Minibinder design against a Pedobacter sigma factor

The target was an ECF-subfamily RNA polymerase sigma-70 factor from Pedobacter, possibly one domain of it.

Target sequence: MVLRPFYSDGDLLQKIATGDEHAFSLFYYKYNKTVFLFAYRILDDELHAEELMQEVMLKVWMLGDELSNVNNIESYMRVMCRNRCYNKLRQLRREAGKNREATLGWRDESNETEETILLNEAKGLYEKAIAKLPAQQREVYNLCQIQGLKYEEAAKQLNISVLTVQSYMKIALKSVRNTMRNHGGIAAILITLKLF

Starting binder sequence: MRRRRRRSSDDDDSNIAAAFDIFLVFSDELGRRERAMAVLFVIRVARKKGVPVNVPRAFRAARGDPSRFESLFRFLLRRI

Predicted complex (target, then binder):
């Protein structure tokens, strides 16, 4: 008897919709090279094509129950990949135009990208938000959030209960979130900074 | 004193760490789209730093509870 784990695309997509990680791994390796090559034909760049393939495959994973509405997943992925590739080409052309302007001395600003400027502003705001925390909350925040200690480890180091560490982390995170949110859209912009 | 040779990995590491910390602050408020985009960012950083990542396994952090998302980010942060 030949044991062949055969899954049609429909079977894989149904399992992916319910969160089956093994089914997604099978689907990913079934299609990753196909999507990569399609992106590579458009982008002519190995790194960008791999990133495009990853975006497409992750979108399939994230669609969940919406996958039941897709009649032909390969065609769906091809259309999505093409559209994202054209958006990427447009982005690359804009970046080339900025480099030409900087070379001609046309812009007064430094050579820093807008993303770098926004990240530096968000970093400064984040540091100020931490500095505003009450001293004991700031100690807990630094140990747990920044240094990555488990709550039990921080509790032992600070000689307080684990429940107190949990409470201080909840309060500190809320305070930091509120401070960053209240200074306009900097936190929202930072979240999108790395989505290029 | 002006440093022309900058672009050091120390500055990039500090910026990456700050971005990760800020994403972690909002981890339980991120929607599915923001989580997906953050996971793609983690994979990009891992490639640049030479940290091996199983891509479909990392993708699971974009669905499910925030603890998977936080674990992925902290995994990479420890290695950069």
């Amino acid at each position: 008897m030949v044991l062949r784990p055969f899954y049609s695309d429909g079977d894989l997509l149904q399992k992916i919709a319910t969160g089956d990680e093994h089914a997604f791994s099978l689907f990913y390796y079934k299609y990753n090279k196909t999507v990569f090559l399609f992106a590579y034909r458009i982008l002519d760049d190995e790194l960008h094509a791999e990133e495009l393939m990853q975006e497409v495959m992750l979108k399939v994973w994230m669609l969940g129950d919406e996958l039941s509405n897709v009649n032909n997943i390969e065609s769906y992925m091809r259309v999505m990949c093409r559209n994202r590739c054209y958006n990427k080409l447009r982005q690359l052309r804009r970046e080339a135009g900025k480099n030409r302007e900087a070379t001609l001395g046309w812009r007064d600003e430094s050579n820093e990208t807008e993303e770098t400027i926004l990240l530096n502003e968000a970093k400064g705001l984040y540091e100020k938000a931490i500095a505003k925390l009450p001293a004991q909350q700031r100690e807990v925040y630094n140990l747990c959030q920044i240094q990555g200690l488990k709550y039990e480890e921080a509790a032992k180091q600070l000689n307080i209960s684990v429940l107190t560490v949990q409470s201080y982390m909840k309060i500190a995170l809320k305070s930091v979130r509120n401070t960053m949110r209240n200074h306009g859209g900097i936190a929202a912009i930072l979240i999108t900074l790395k989505l290029f | 004193m002006r440093r022309r040779r900058r672009r050091s990995s120390d500055d990039d590491d500090s910026n990456i760490a700050a971005a990760f910390d800020i994403f972690l602050v909002f981890s339980d408020e991120l929607g599915r789209r923001e989580r997906a985009m953050a996971v793609l960012f983690v994979i990009r950083v891992a490639r640049k730093k030479g940290v091996p990542v199983n891509v479909p396994r990392a993708f699971r952090a974009a669905r499910g509870d925030p603890s998977r998302f936080e674990s992925l980010f902290r995994f990479l942060l420890r290695r950069i």

All structures and binding effects here are model predictions, and experiments might show something different.

Round 1. P56V replaced a proline in binder helix 3 that lay against target F24, Y28 and Y29. The mutation was predicted to weaken binding sharply and was dropped. The binder could no longer be placed reliably, which suggests that proline's compact ring suited this aromatic patch or held the local backbone in shape.

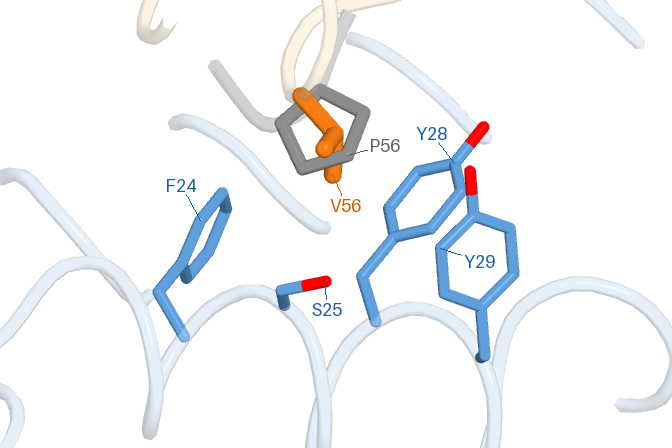
P56V beside target F24, S25, Y28 and Y29, with the old side chain gray, the new one orange and target residues blue. Here and below, any dashes link polar atoms that lie close in one sampled model; some don't hold up in repeat predictions, and the text doesn't count them.

Round 2. R74M, in binder helix 4, removed an arginine that hydrogen-bonded to the backbone of target Q145. It was predicted to destabilize the complex greatly and was discarded. Methionine cannot donate that bond and found no lasting contact, though this alone hardly explains so large an effect.

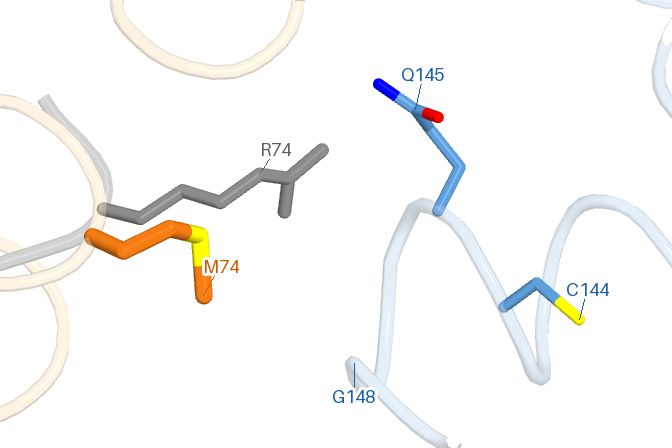
R74M with target C144, Q145 and G148.

Round 3. D28K and R63L were tried together. Binder D28, in helix 1, formed a salt bridge with target R177, while the loop residue R63 hydrogen-bonded to the backbones of target I16, A17 and W61 and rested on W61 and M62. The pair was predicted to bind far more weakly and was rejected. The lysine made no stable contact, and the leucine kept only packing against target W61. Either the charge reversal or the lost hydrogen bonds could have been responsible.

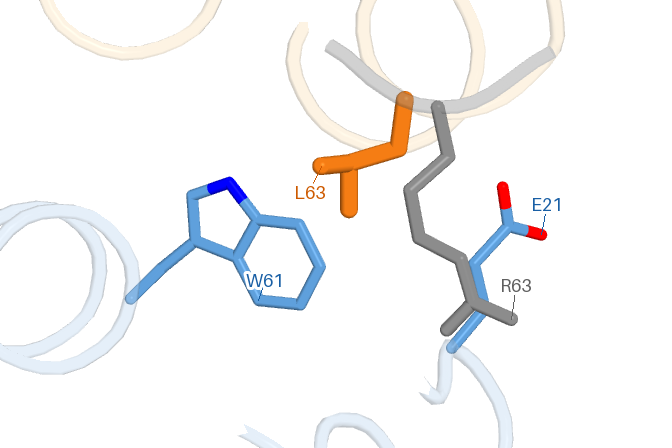
R63L with target E21 and W61, the old binder overlaid on the new pose.

Round 4. This round combined N15L, A19E and F59W. In binder helix 1, N15 lay against target L119 and A19 grazed it. In helix 3, F59 sat among target F24, Y28, Q54, M57 and L58, with a backbone hydrogen bond to W61. The set was predicted to weaken binding severely and was not kept. No reliable pose emerged. Tryptophan may have overfilled the pocket, or glutamate may have been ill suited to a nonpolar neighbor.

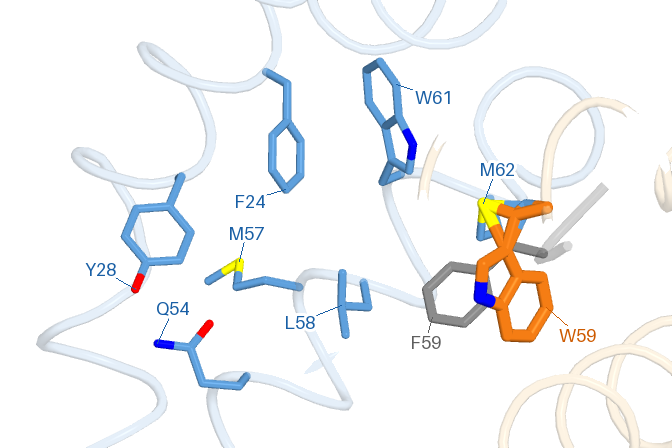
F59W with target F24, Y28, Q54, M57, L58, W61 and M62.

Round 5. F23Y, P56F and A62N changed binder residues that, respectively, brushed target L190, met the aromatic patch of round 1, and rested on target M62. Together they were predicted to destabilize the complex substantially, so the starting sequence stayed. Y23 and N62 held no steady contacts, and F56 lay against target S25 instead of the aromatic rings. Losing the proline was a plausible cause, though it was not isolated here.

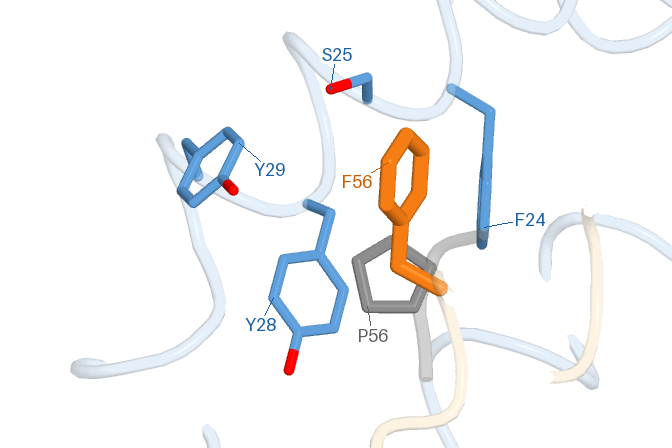
P56F with target F24, S25, Y28 and Y29.

Round 6. F59M alone altered the binder residue in the pocket of target F24, Y28, Q54, M57 and L58. The variant was predicted to bind more tightly and became the parent sequence. Methionine kept those contacts and the backbone bond to target W61, and neighboring binder R60 now also lay against W61. A flexible, nonpolar chain probably fitted the pocket more easily than a rigid ring.

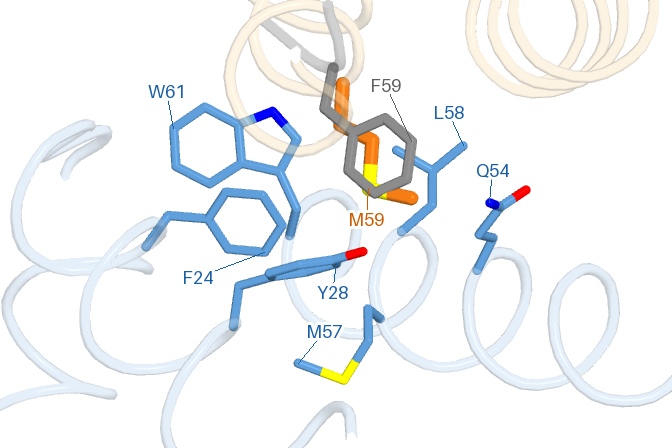
F59M with target F24, Y28, Q54, M57, L58 and W61.

Round 7. R44K was paired with V55G. Binder R44, in helix 2, formed a salt bridge with target E51, packed against F196 and hydrogen-bonded to its backbone. Binder V55, in helix 3, touched target Y28 and Q54. Binding was predicted to weaken greatly, and both mutations were dropped. The pose moved, leaving K44 only skimming target E51 and E55, and G55 scarcely reaching valine's former partners. Lysine may have lacked arginine's ability to bond in several directions, while glycine removed packing and may have loosened the helix.

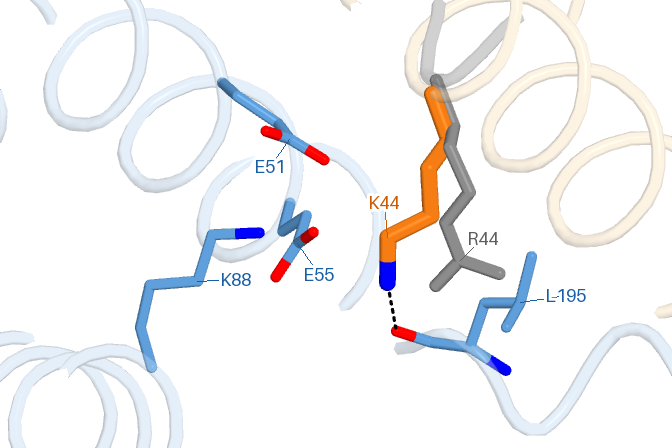
R44K with target E51, E55, K88 and L195, the old binder overlaid on the new pose.

Round 8. A19I, D21G and F26M all fell in binder helix 1. A19 had no steady contact in the parent sequence, D21 lay against target Y126, and F26 against target R177, M180 and I186. The trio was predicted to stabilize the complex and became the new parent sequence. I19 reached target L119, L193 and F196, G21 largely gave up its contact, and M26 met target R177, R181 and I186. Binder R7 and D12 also engaged the target's C-terminus. Filling a hydrophobic gap with isoleucine was an appealing explanation, but no variant separated the mutations.

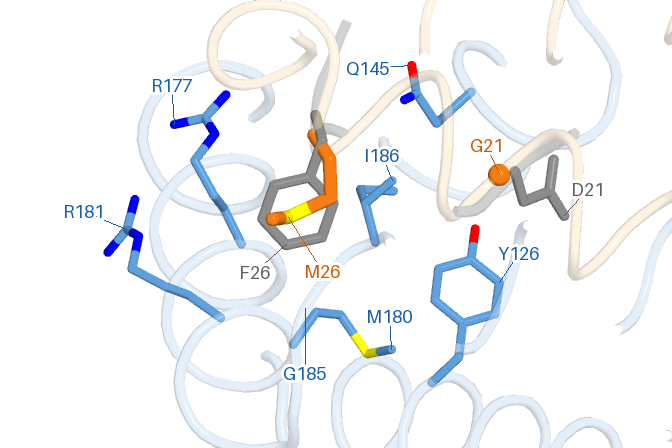
F26M and D21G with target Y126, Q145, R177, M180, R181, G185 and I186.

Round 9. G31S, P56V and R60L came next. Binder G31, in a loop, had no stable contact, and P56 sat on the aromatic patch. R60, in helix 3, lay against target E21, F24 and W61 and formed a salt bridge with E21. The combination was predicted to bind much more weakly and was discarded. In a shifted pose, S31 still found no partner, V56 only grazed target Q54, and L60 moved to target Y28 and L58. Given round 1, P56V was the likeliest cause.

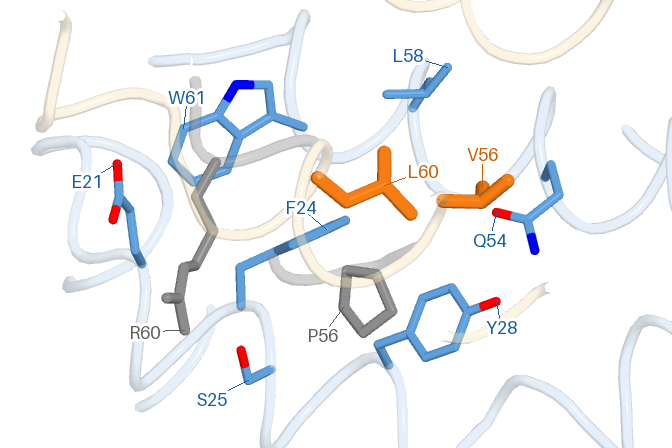
R60L and P56V with target E21, F24, S25, Y28, Q54, L58 and W61.

Round 10. E29T shortened a residue in binder helix 1 that touched target R177 and formed a salt bridge with R181. Predicted binding was about unchanged, and the parent sequence stayed. Threonine hardly reached target R181, so the bridge apparently contributed little, as is common for ion pairs exposed to water.

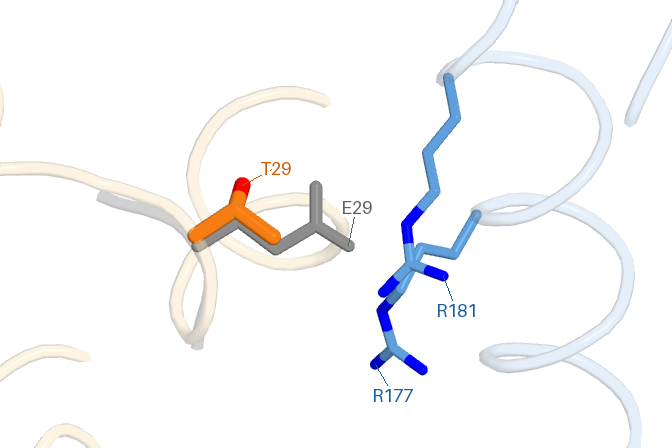
E29T with target R177 and R181.

Round 11. N15D added a charge where binder N15 hydrogen-bonded to target K123 and lay against L119 and F196. It was predicted to leave binding much the same and was not adopted. Aspartate kept the packing and formed a salt bridge with target K123. The added attraction may have been offset by the cost of stripping water from a charge.

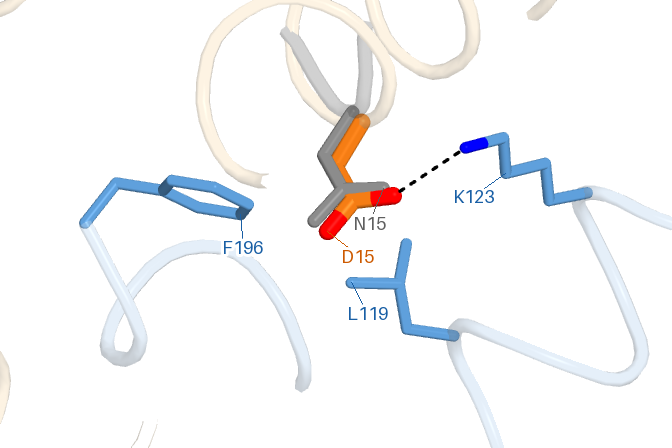
N15D with target L119, K123 and F196.

Round 12. R33E and I43L, in binder helix 2, accompanied R68E in helix 4. R33 had no steady partner, I43 brushed target Q54, and R68 formed a salt bridge with target E21. The complex was predicted to be about as stable as before, and the parent sequence was retained. E33 paired with target K59, L43 settled against target Q54, and E68 lost its contact. These changes may have canceled, or each may have mattered little.

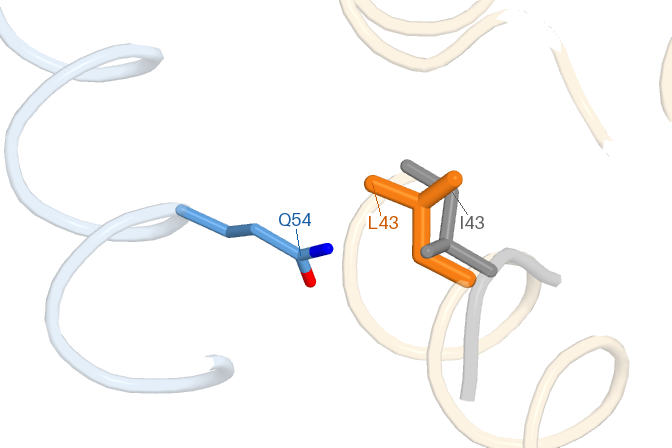
I43L with target Q54.

Round 13. A18V, M59F and R63V changed the binder's helix 1 contact with target K123 and Y126, its pocket methionine, and the loop arginine bonded to target I16, A17 and W61. They were predicted to weaken binding markedly and were rejected. V18 kept alanine's partners, F59 lacked the Y28 contact and the backbone bond to target W61, and V63 touched target E21 and W61 without hydrogen bonds. Reversing round 6 probably cost something, and losing R63 may have added to it, as suspected in round 3.

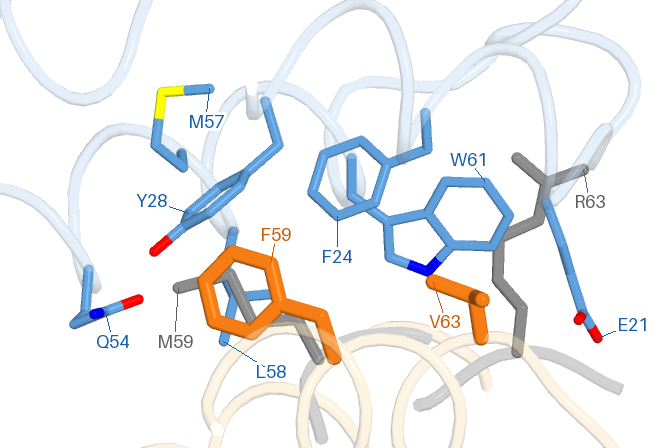
M59F and R63V with target E21, F24, Y28, Q54, M57, L58 and W61.

Round 14. R60L was tried with F73L. Binder R60 had a salt bridge to target E21 and packed against E21, F24 and W61, while F73, in helix 4, had no steady target contact. The pair was predicted to strengthen binding and became the parent sequence. L60 kept the packing without the bridge, L73 stayed off the target, and binder V55 gained contact with target Q54. Leucine may have suited the aromatic neighbors when P56 was present, unlike in round 9, but an indirect effect of F73L could not be excluded.

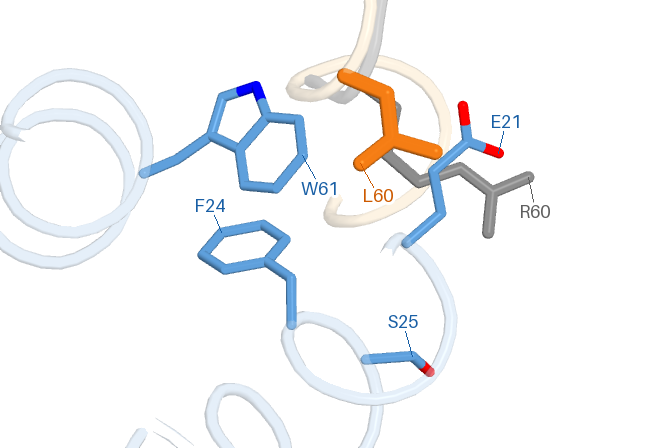
R60L with target E21, F24, S25 and W61.

Round 15. M59E placed an acid at the binder position enclosed by target F24, Y28, Q54, M57 and L58. It was predicted to destabilize the complex strongly and was dropped. Glutamate kept only target F24 and Y28 and lost the backbone bond to W61, probably because this largely nonpolar pocket could not accommodate a charge.

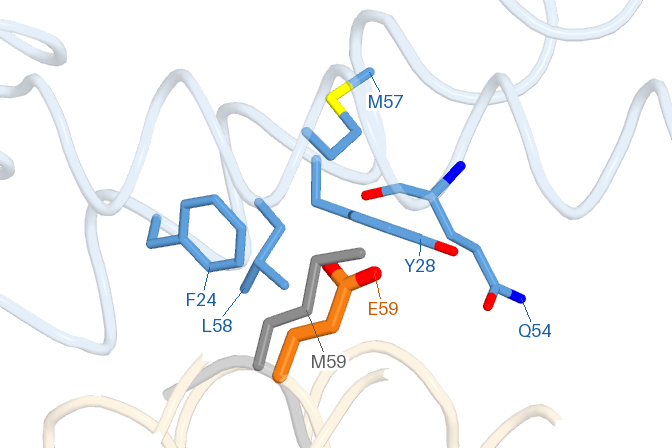
M59E with target F24, Y28, Q54, M57 and L58.

The best design came from round 14 and carried A19I, D21G, F26M, F59M, R60L and F73L. It was predicted to bind far more tightly than the start, with a confidently modelled interface.

Final binder sequence: MRRRRRRSSDDDDSNIAAIFGIFLVMSDELGRRERAMAVLFVIRVARKKGVPVNVPRAMLAARGDPSRFESLLRFLLRRI

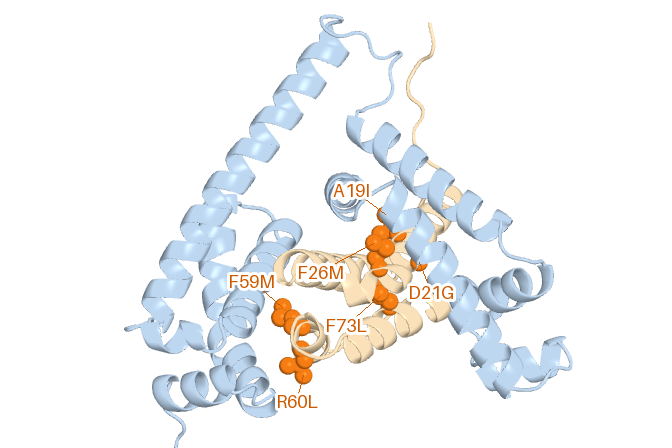
The final complex, with the target pale blue, the binder pale orange and side chains that differ from the start as orange spheres.

The predictions favored a close nonpolar fit between binder helix 3 and the target surface around F24, Y28, L58 and W61. Binder position 56 did best with proline, and position 59 with methionine rather than phenylalanine or glutamate. Leucine at 60 was favored alongside F73L. On helix 1, they favored I19 against target L119, L193 and F196, together with G21 and M26, although only as a group.

Among the binder's polar contacts, the predictions favored arginines that hydrogen-bonded to the target backbone: R74 near target Q145 and, on evidence from combined mutations only, R63 near I16, A17 and W61, and R44 near E51 and the C-terminus. Adding or removing salt bridges at binder positions 15, 29, 33 and 68 made little net predicted difference. The changes to avoid were replacing P56, putting a charge at 59 and giving up those arginines, with D28K, V55G and F59W also suspect.